# Exploring mutations in a minibinder against an SHSP domain

The target is an SHSP domain-containing protein from Thermoactinomycetaceae.

Target sequence: MKNTFRKMPWHELARQFLGEDFFEDMQTAARQDEPAADVYHGENEVIVVVNLPGLENVHALDLKLEGNNLIIQGDYPSPYEGYQTIFSERKKGMFQKVIPLQASVSKRYTHARYRRGVLEIRFPKKPRQTRSLQI

Starting binder sequence: SLKRVPGASPAFYRFLKQVHGAFRAALRRGRHEMRPRVIDFLRRLARYQSAPNRRGIEQAIRLIRAEP

Every structure and outcome here is computed, and none comes from a measurement.

## Variant 1: F23→L, M34→V, R37→E

What happens when two hydrophobic side chains shrink and a charge reverses?

Prediction: The variant is expected to reduce affinity greatly, so the starting binder remains the working design. Binder M34 rests on target L18 and F22, while binder R37 hydrogen-bonds to the target's F17 backbone. Neither replacement keeps a steady contact. Binder L23 still reaches target F22, but the binder docks differently, perhaps because its second helix loses support.

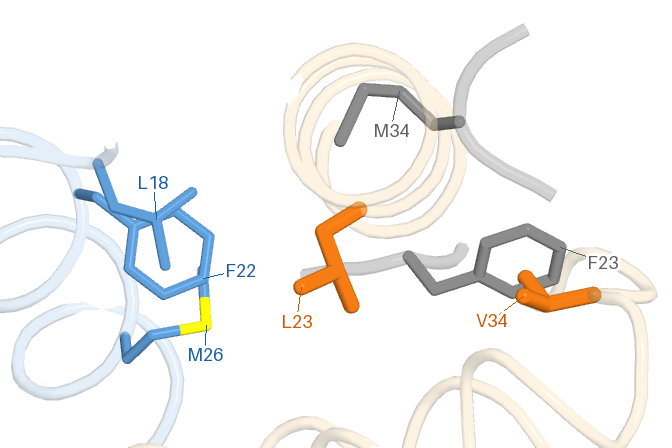
F23→L and M34→V beside target L18, F22 and M26, with old side chains gray, new ones orange and target residues blue. Only one of the repeated predictions is pictured each time, with dashes for its possible hydrogen bonds; the discussion ignores those that don't recur across predictions.

## Variant 2: R14→Q, Q49→E

How does the binder respond to two polar replacements?

Prediction: The pair is predicted to be neutral and is not adopted. Binder position 14 trades a hydrogen bond to target Q96 for one to the V98 backbone, and binder E49 bonds to target W10. Losses elsewhere, including binder R4's salt bridge to target D75, may offset this.

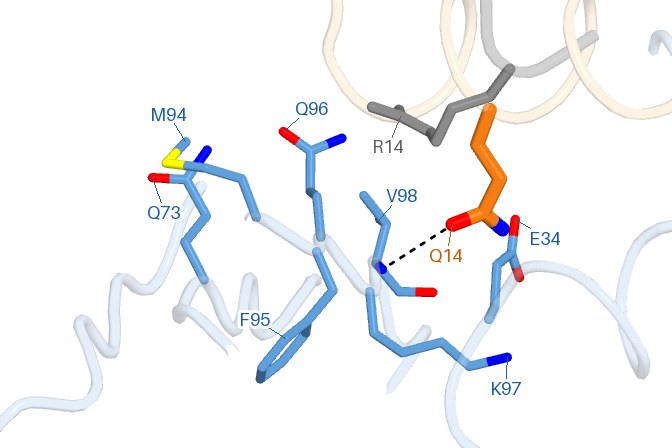
R14→Q near target E34, Q96 and V98.

## Variant 3: A11→M, Y13→D, R14→Q

What if the same glutamine comes with two neighboring mutations?

Prediction: Predicted binding is about the same, and the working design stands. Binder M11 reaches beyond target W10 to N69 and V98, and binder Q14 also meets V98. However, binder D13 gives up the tyrosine's contact with target M94, so the changes seem to exchange one patch for another.

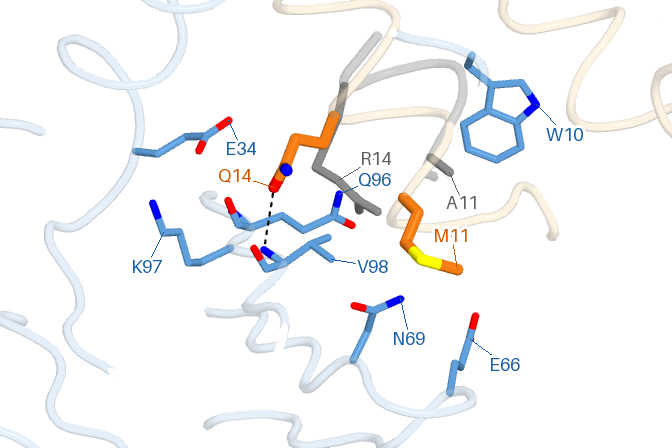
R14→Q and A11→M with target W10, E34, N69 and V98.

## Variant 4: A22→E, F23→L

What does an acid at binder position 22 do alongside a leucine at 23?

Prediction: The variant is far inferior by the score and is dropped. Binder A22 nestles against target F22, D25 and M26. Glutamate adds backbone hydrogen bonds but brings a negative charge near D25, which probably repels it. Binder L23 only grazes target F22, so either mutation could contribute.

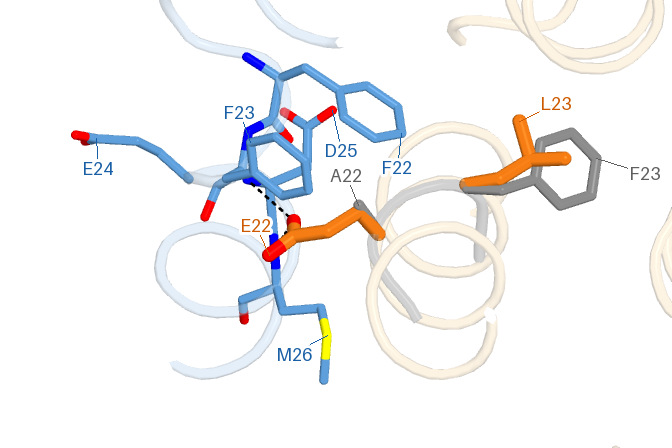
A22→E and F23→L near target F22, D25 and M26, with the old binder overlaid on the new pose.

## Variant 5: A11→M, R14→Q, Q49→E

Does adding methionine alter the effect of the earlier polar pair?

Prediction: Affinity is expected to change little, and nothing carries forward. Binder M11 adds a contact with target V98, while binder Q14 and E49 repeat their hydrogen bonds. The salt bridge to target D75 again disappears.

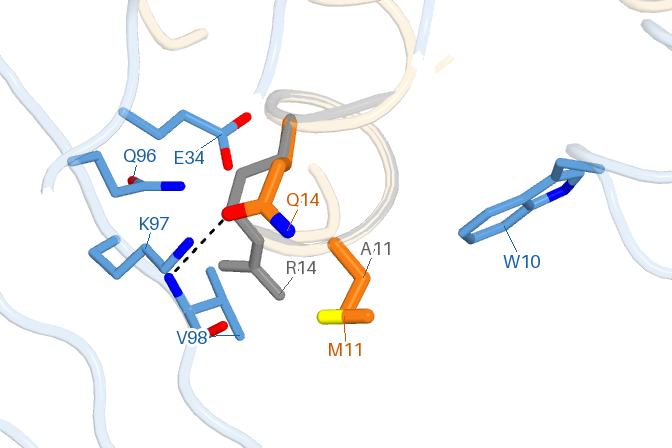
R14→Q and A11→M near target W10, E34 and V98, with the old binder overlaid on the new pose.

## Variant 6: K3→I, F12→L

How do branched hydrocarbons compare with a lysine and an aromatic ring?

Prediction: They are comparable by the score, leaving the working design unchanged. Binder L12 lies against target W10 as phenylalanine does, suggesting that the ring is dispensable. Binder K3 has only a glancing contact with target E81 to lose.

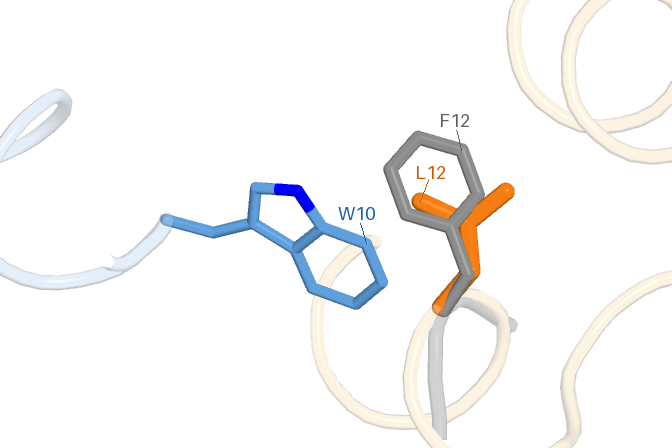
F12→L beside target W10.

## Variant 7: A11→L, F12→M

What follows from changing two binder residues that touch target W10?

Prediction: The mutations are predicted to be neutral and are set aside. Binder M12 stays on W10, while binder L11 moves to target V98. Binder P10 exchanges target M94 for E66 and I71, with no evident net gain.

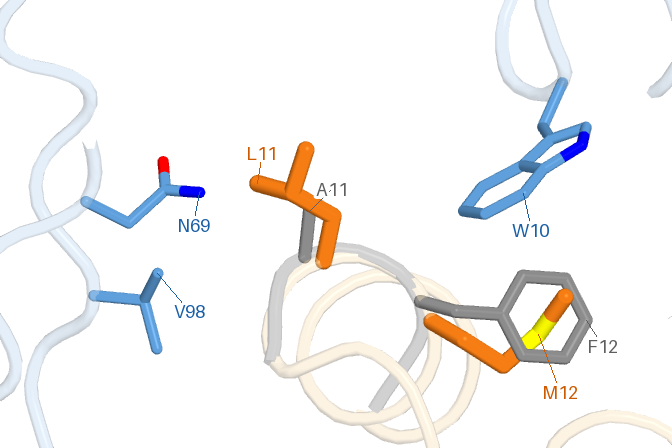
A11→L and F12→M near target W10, N69 and V98, with the old binder overlaid on the new pose.

## Variant 8: R4→L, A11→F, R44→K

What if two arginines are replaced and an alanine becomes aromatic?

Prediction: Predicted binding is similar, so the working design stays. Binder L4 cannot form the salt bridge to target D75, but binder R14 gains one to target E34, possibly compensating. Binder F11 and K44 keep their predecessors' partners, target W10 and F5.

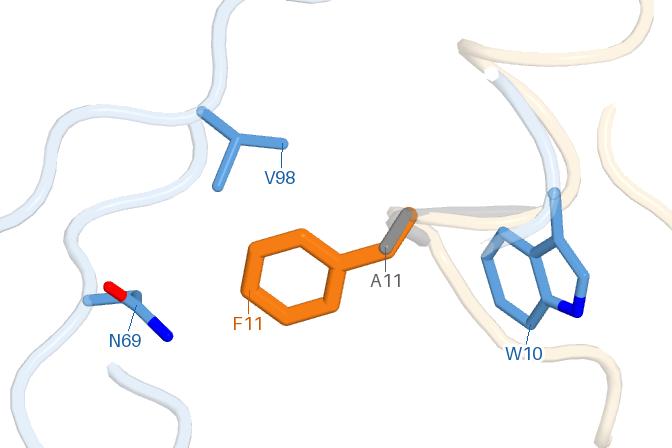
A11→F near target W10, N69 and V98, with the old binder overlaid on the new pose.

## Variant 9: R4→P, F41→Y, R44→D

How does a hydroxyl on binder F41 fare with different replacements for those arginines?

Prediction: The variant is about level by the score and is not kept. Binder Y41 preserves the ring's contacts with target F5, L13, A14, F17 and L18, adding a hydrogen bond to the W10 backbone. Binder D44 still touches target F5, whereas binder P4 loses hold of the target.

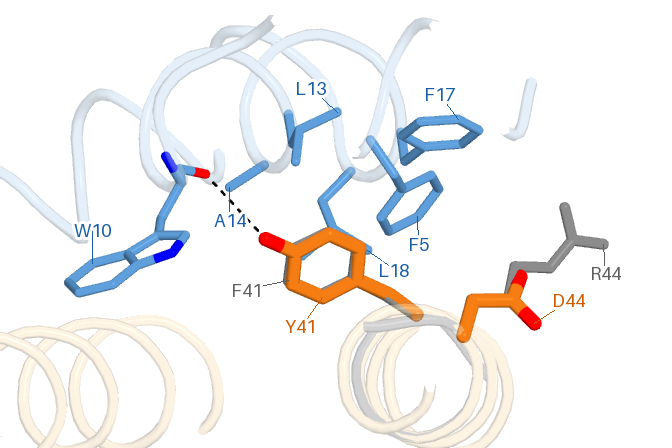
F41→Y and R44→D near target F5, W10, F17 and L18, with the old binder overlaid on the new pose.

## Variant 10: K17→F, A22→F

What do two more aromatic rings on the first helix do?

Prediction: They are predicted to be deleterious and are discarded. Binder F17 lies against target M94, F95 and Q96 but forfeits lysine's backbone hydrogen bonds and salt bridge to target D33. The ring at binder position 22 reaches target L18 instead of M26. The binder shifts, possibly to accommodate the added bulk.

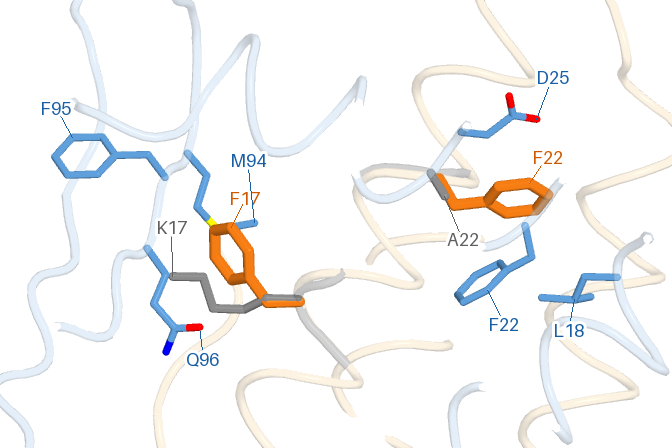
A22→F and K17→F near target L18, F22, M94 and F95, with the old binder overlaid on the new pose.

## Variant 11: F12→L, R31→H

What happens when leucine at binder position 12 accompanies a loop mutation?

Prediction: The expected effect on affinity is neutral, and neither mutation is retained. Leucine again covers target W10. Binder R31 only brushes target D21, so its replacement by a histidine without steady contacts probably costs little.

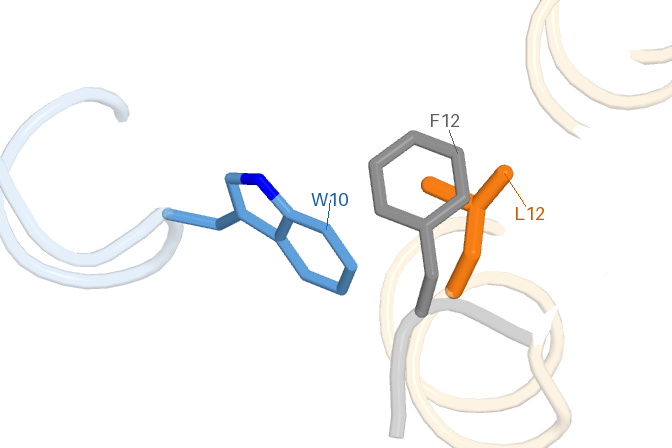
F12→L next to target W10.

## Variant 12: R14→L, R31→E

What if one arginine turns hydrophobic and another acidic?

Prediction: The pair is expected to enhance affinity, and this variant becomes the working design. Binder L14 gives up arginine's hydrogen bond to target Q96 and settles against M94 and F95. Burying these nonpolar surfaces plausibly helps. Binder E31 has no steady partner, but its contribution cannot be separated from leucine's.

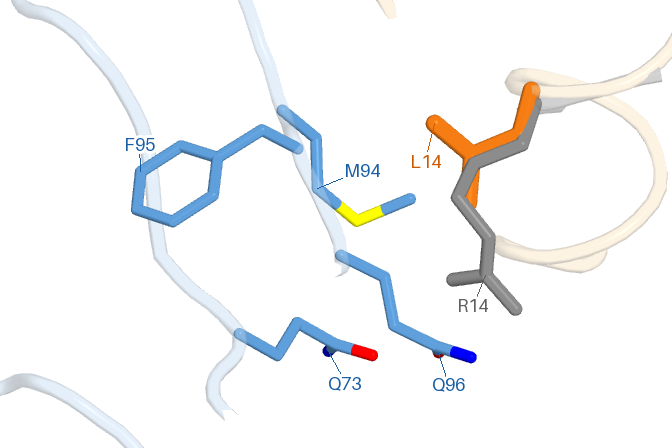
R14→L with target M94, F95 and Q96.

## Variant 13: A11→M, Y13→D, L14→Q

How do the residues from variant 3 compare with this new working design?

Prediction: Predicted binding is weaker, so they are not adopted. Binder D13 and Q14 both abandon target M94. Binder M11 and Q14 engage target V98 instead, which apparently does not repay the lost hydrophobic packing.

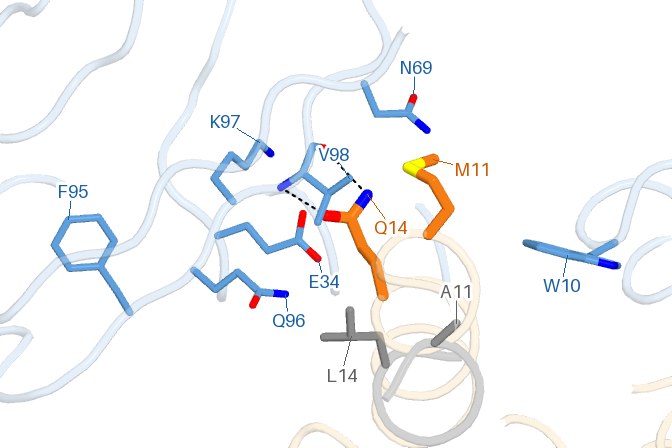
L14→Q and A11→M near target W10, E34, F95 and V98.

## Variant 14: A11→M, L14→Q

Does leaving binder Y13 in place make a difference?

Prediction: This variant is also inferior by the score, and the working design keeps A11 and L14. Binder Q14 again leaves target M94 and F95 for E34 and V98, while binder M11 touches target W10, N69 and V98. A decline therefore does not require Y13→D.

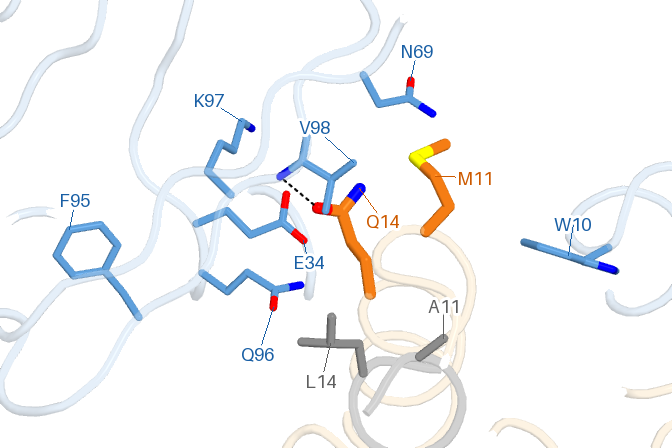
L14→Q and A11→M among target W10, N69, F95 and V98.

## Variant 15: A22→R, M34→A, Y48→M

What does an arginine near target D25 do alongside two mutations in the second helix?

Prediction: The combination is predicted to be severely deleterious and is rejected. No reliable docking arrangement emerges, so new contacts cannot explain the result. In the working design, binder A22 sits against target F22, D25 and M26, binder M34 covers target L18 and F22, and binder Y48 meets target F5 and R6. Crowding and lost packing are both possible causes.

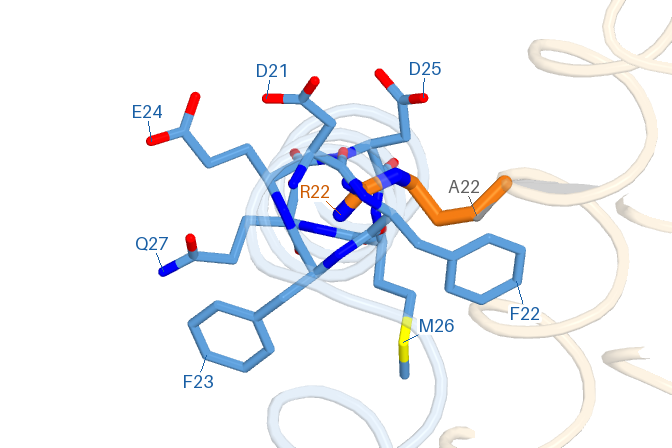
A22→R near target F22, D25 and M26, with the variant overlaid on the earlier design's pose.

## Variant 16: F15→M, Q18→L

How do methionine and leucine fare midway along the first helix?

Prediction: They are expected to reduce affinity and are not carried forward. Binder F15 spans target W10, H11, A14 and M26, whereas methionine keeps only W10. Binder L18 adds a contact with target A29 but loses glutamine's hydrogen bond to target H11. Either loss may matter.

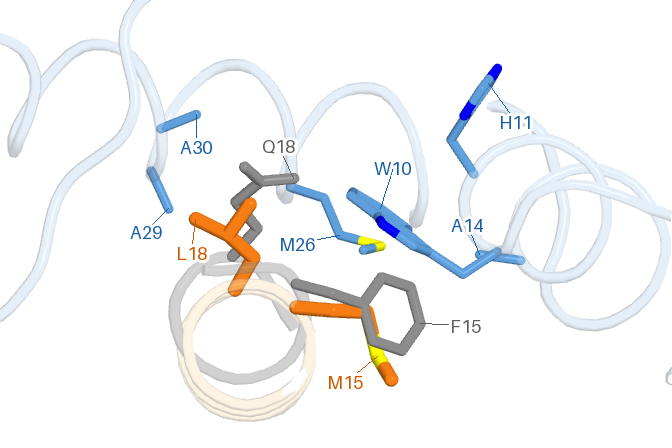
Q18→L and F15→M with target W10, H11, M26 and A30.

## Variant 17: Y13→D, L14→Q, A26→I

What if the polar pair at binder positions 13 and 14 comes with a larger residue at 26?

Prediction: The set is predicted to be beneficial, and all three mutations enter the working design. Binder I26 reaches target F22, where alanine has no steady contact. Binder D13 and Q14 leave target M94, with Q14 bonding to the target's V98 backbone, and binder Q18 gains a hydrogen bond to target E34. The contrast with variant 13 points toward isoleucine's added packing, although that variant also differs at position 11.

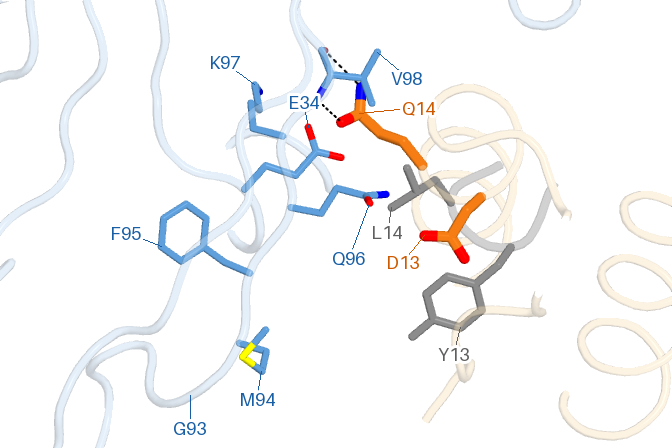
L14→Q and Y13→D near target E34, M94, Q96 and V98.

## The resulting design

Variant 17 is the best overall and is superior to the starting binder by the score, carrying Y13→D, R14→Q, A26→I and R31→E.

Final binder sequence: SLKRVPGASPAFDQFLKQVHGAFRAILRRGEHEMRPRVIDFLRRLARYQSAPNRRGIEQAIRLIRAEP

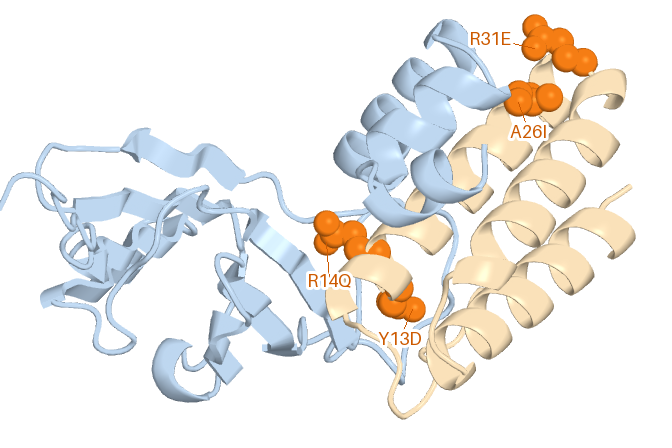
The whole final complex, with the target pale blue, the binder pale orange and side chains that differ from the start as orange spheres.

## What this target wants from a binder

The predictions favor hydrophobic coverage of the target's helices. Binder F15 spans target W10 to M26, and an aromatic residue at binder position 41, phenylalanine or tyrosine, covers target L13, A14, F17 and L18. Binder V19, I26, M34 and V38 supply nonpolar side chains around target L18 and F22, while binder R44 and Y48 meet target F5. Binder positions 11 and 12 tolerate several hydrophobic residues.

Polar contacts border this core: binder Q18 with target H11 and E34, binder R29 with target D25, and binder R37 with the target's F17 backbone. Binder position 14 depends on context, with leucine on target M94 and F95 in one favored design and glutamine on target V98 in the one carrying I26.

The predictions favor keeping alanine at binder position 22, since every variant with a bulky or charged residue there fares worse. They also argue against shrinking binder M34 or replacing F15, K17, Q18 or R37, although each of these cautions rests on mutations made in combination.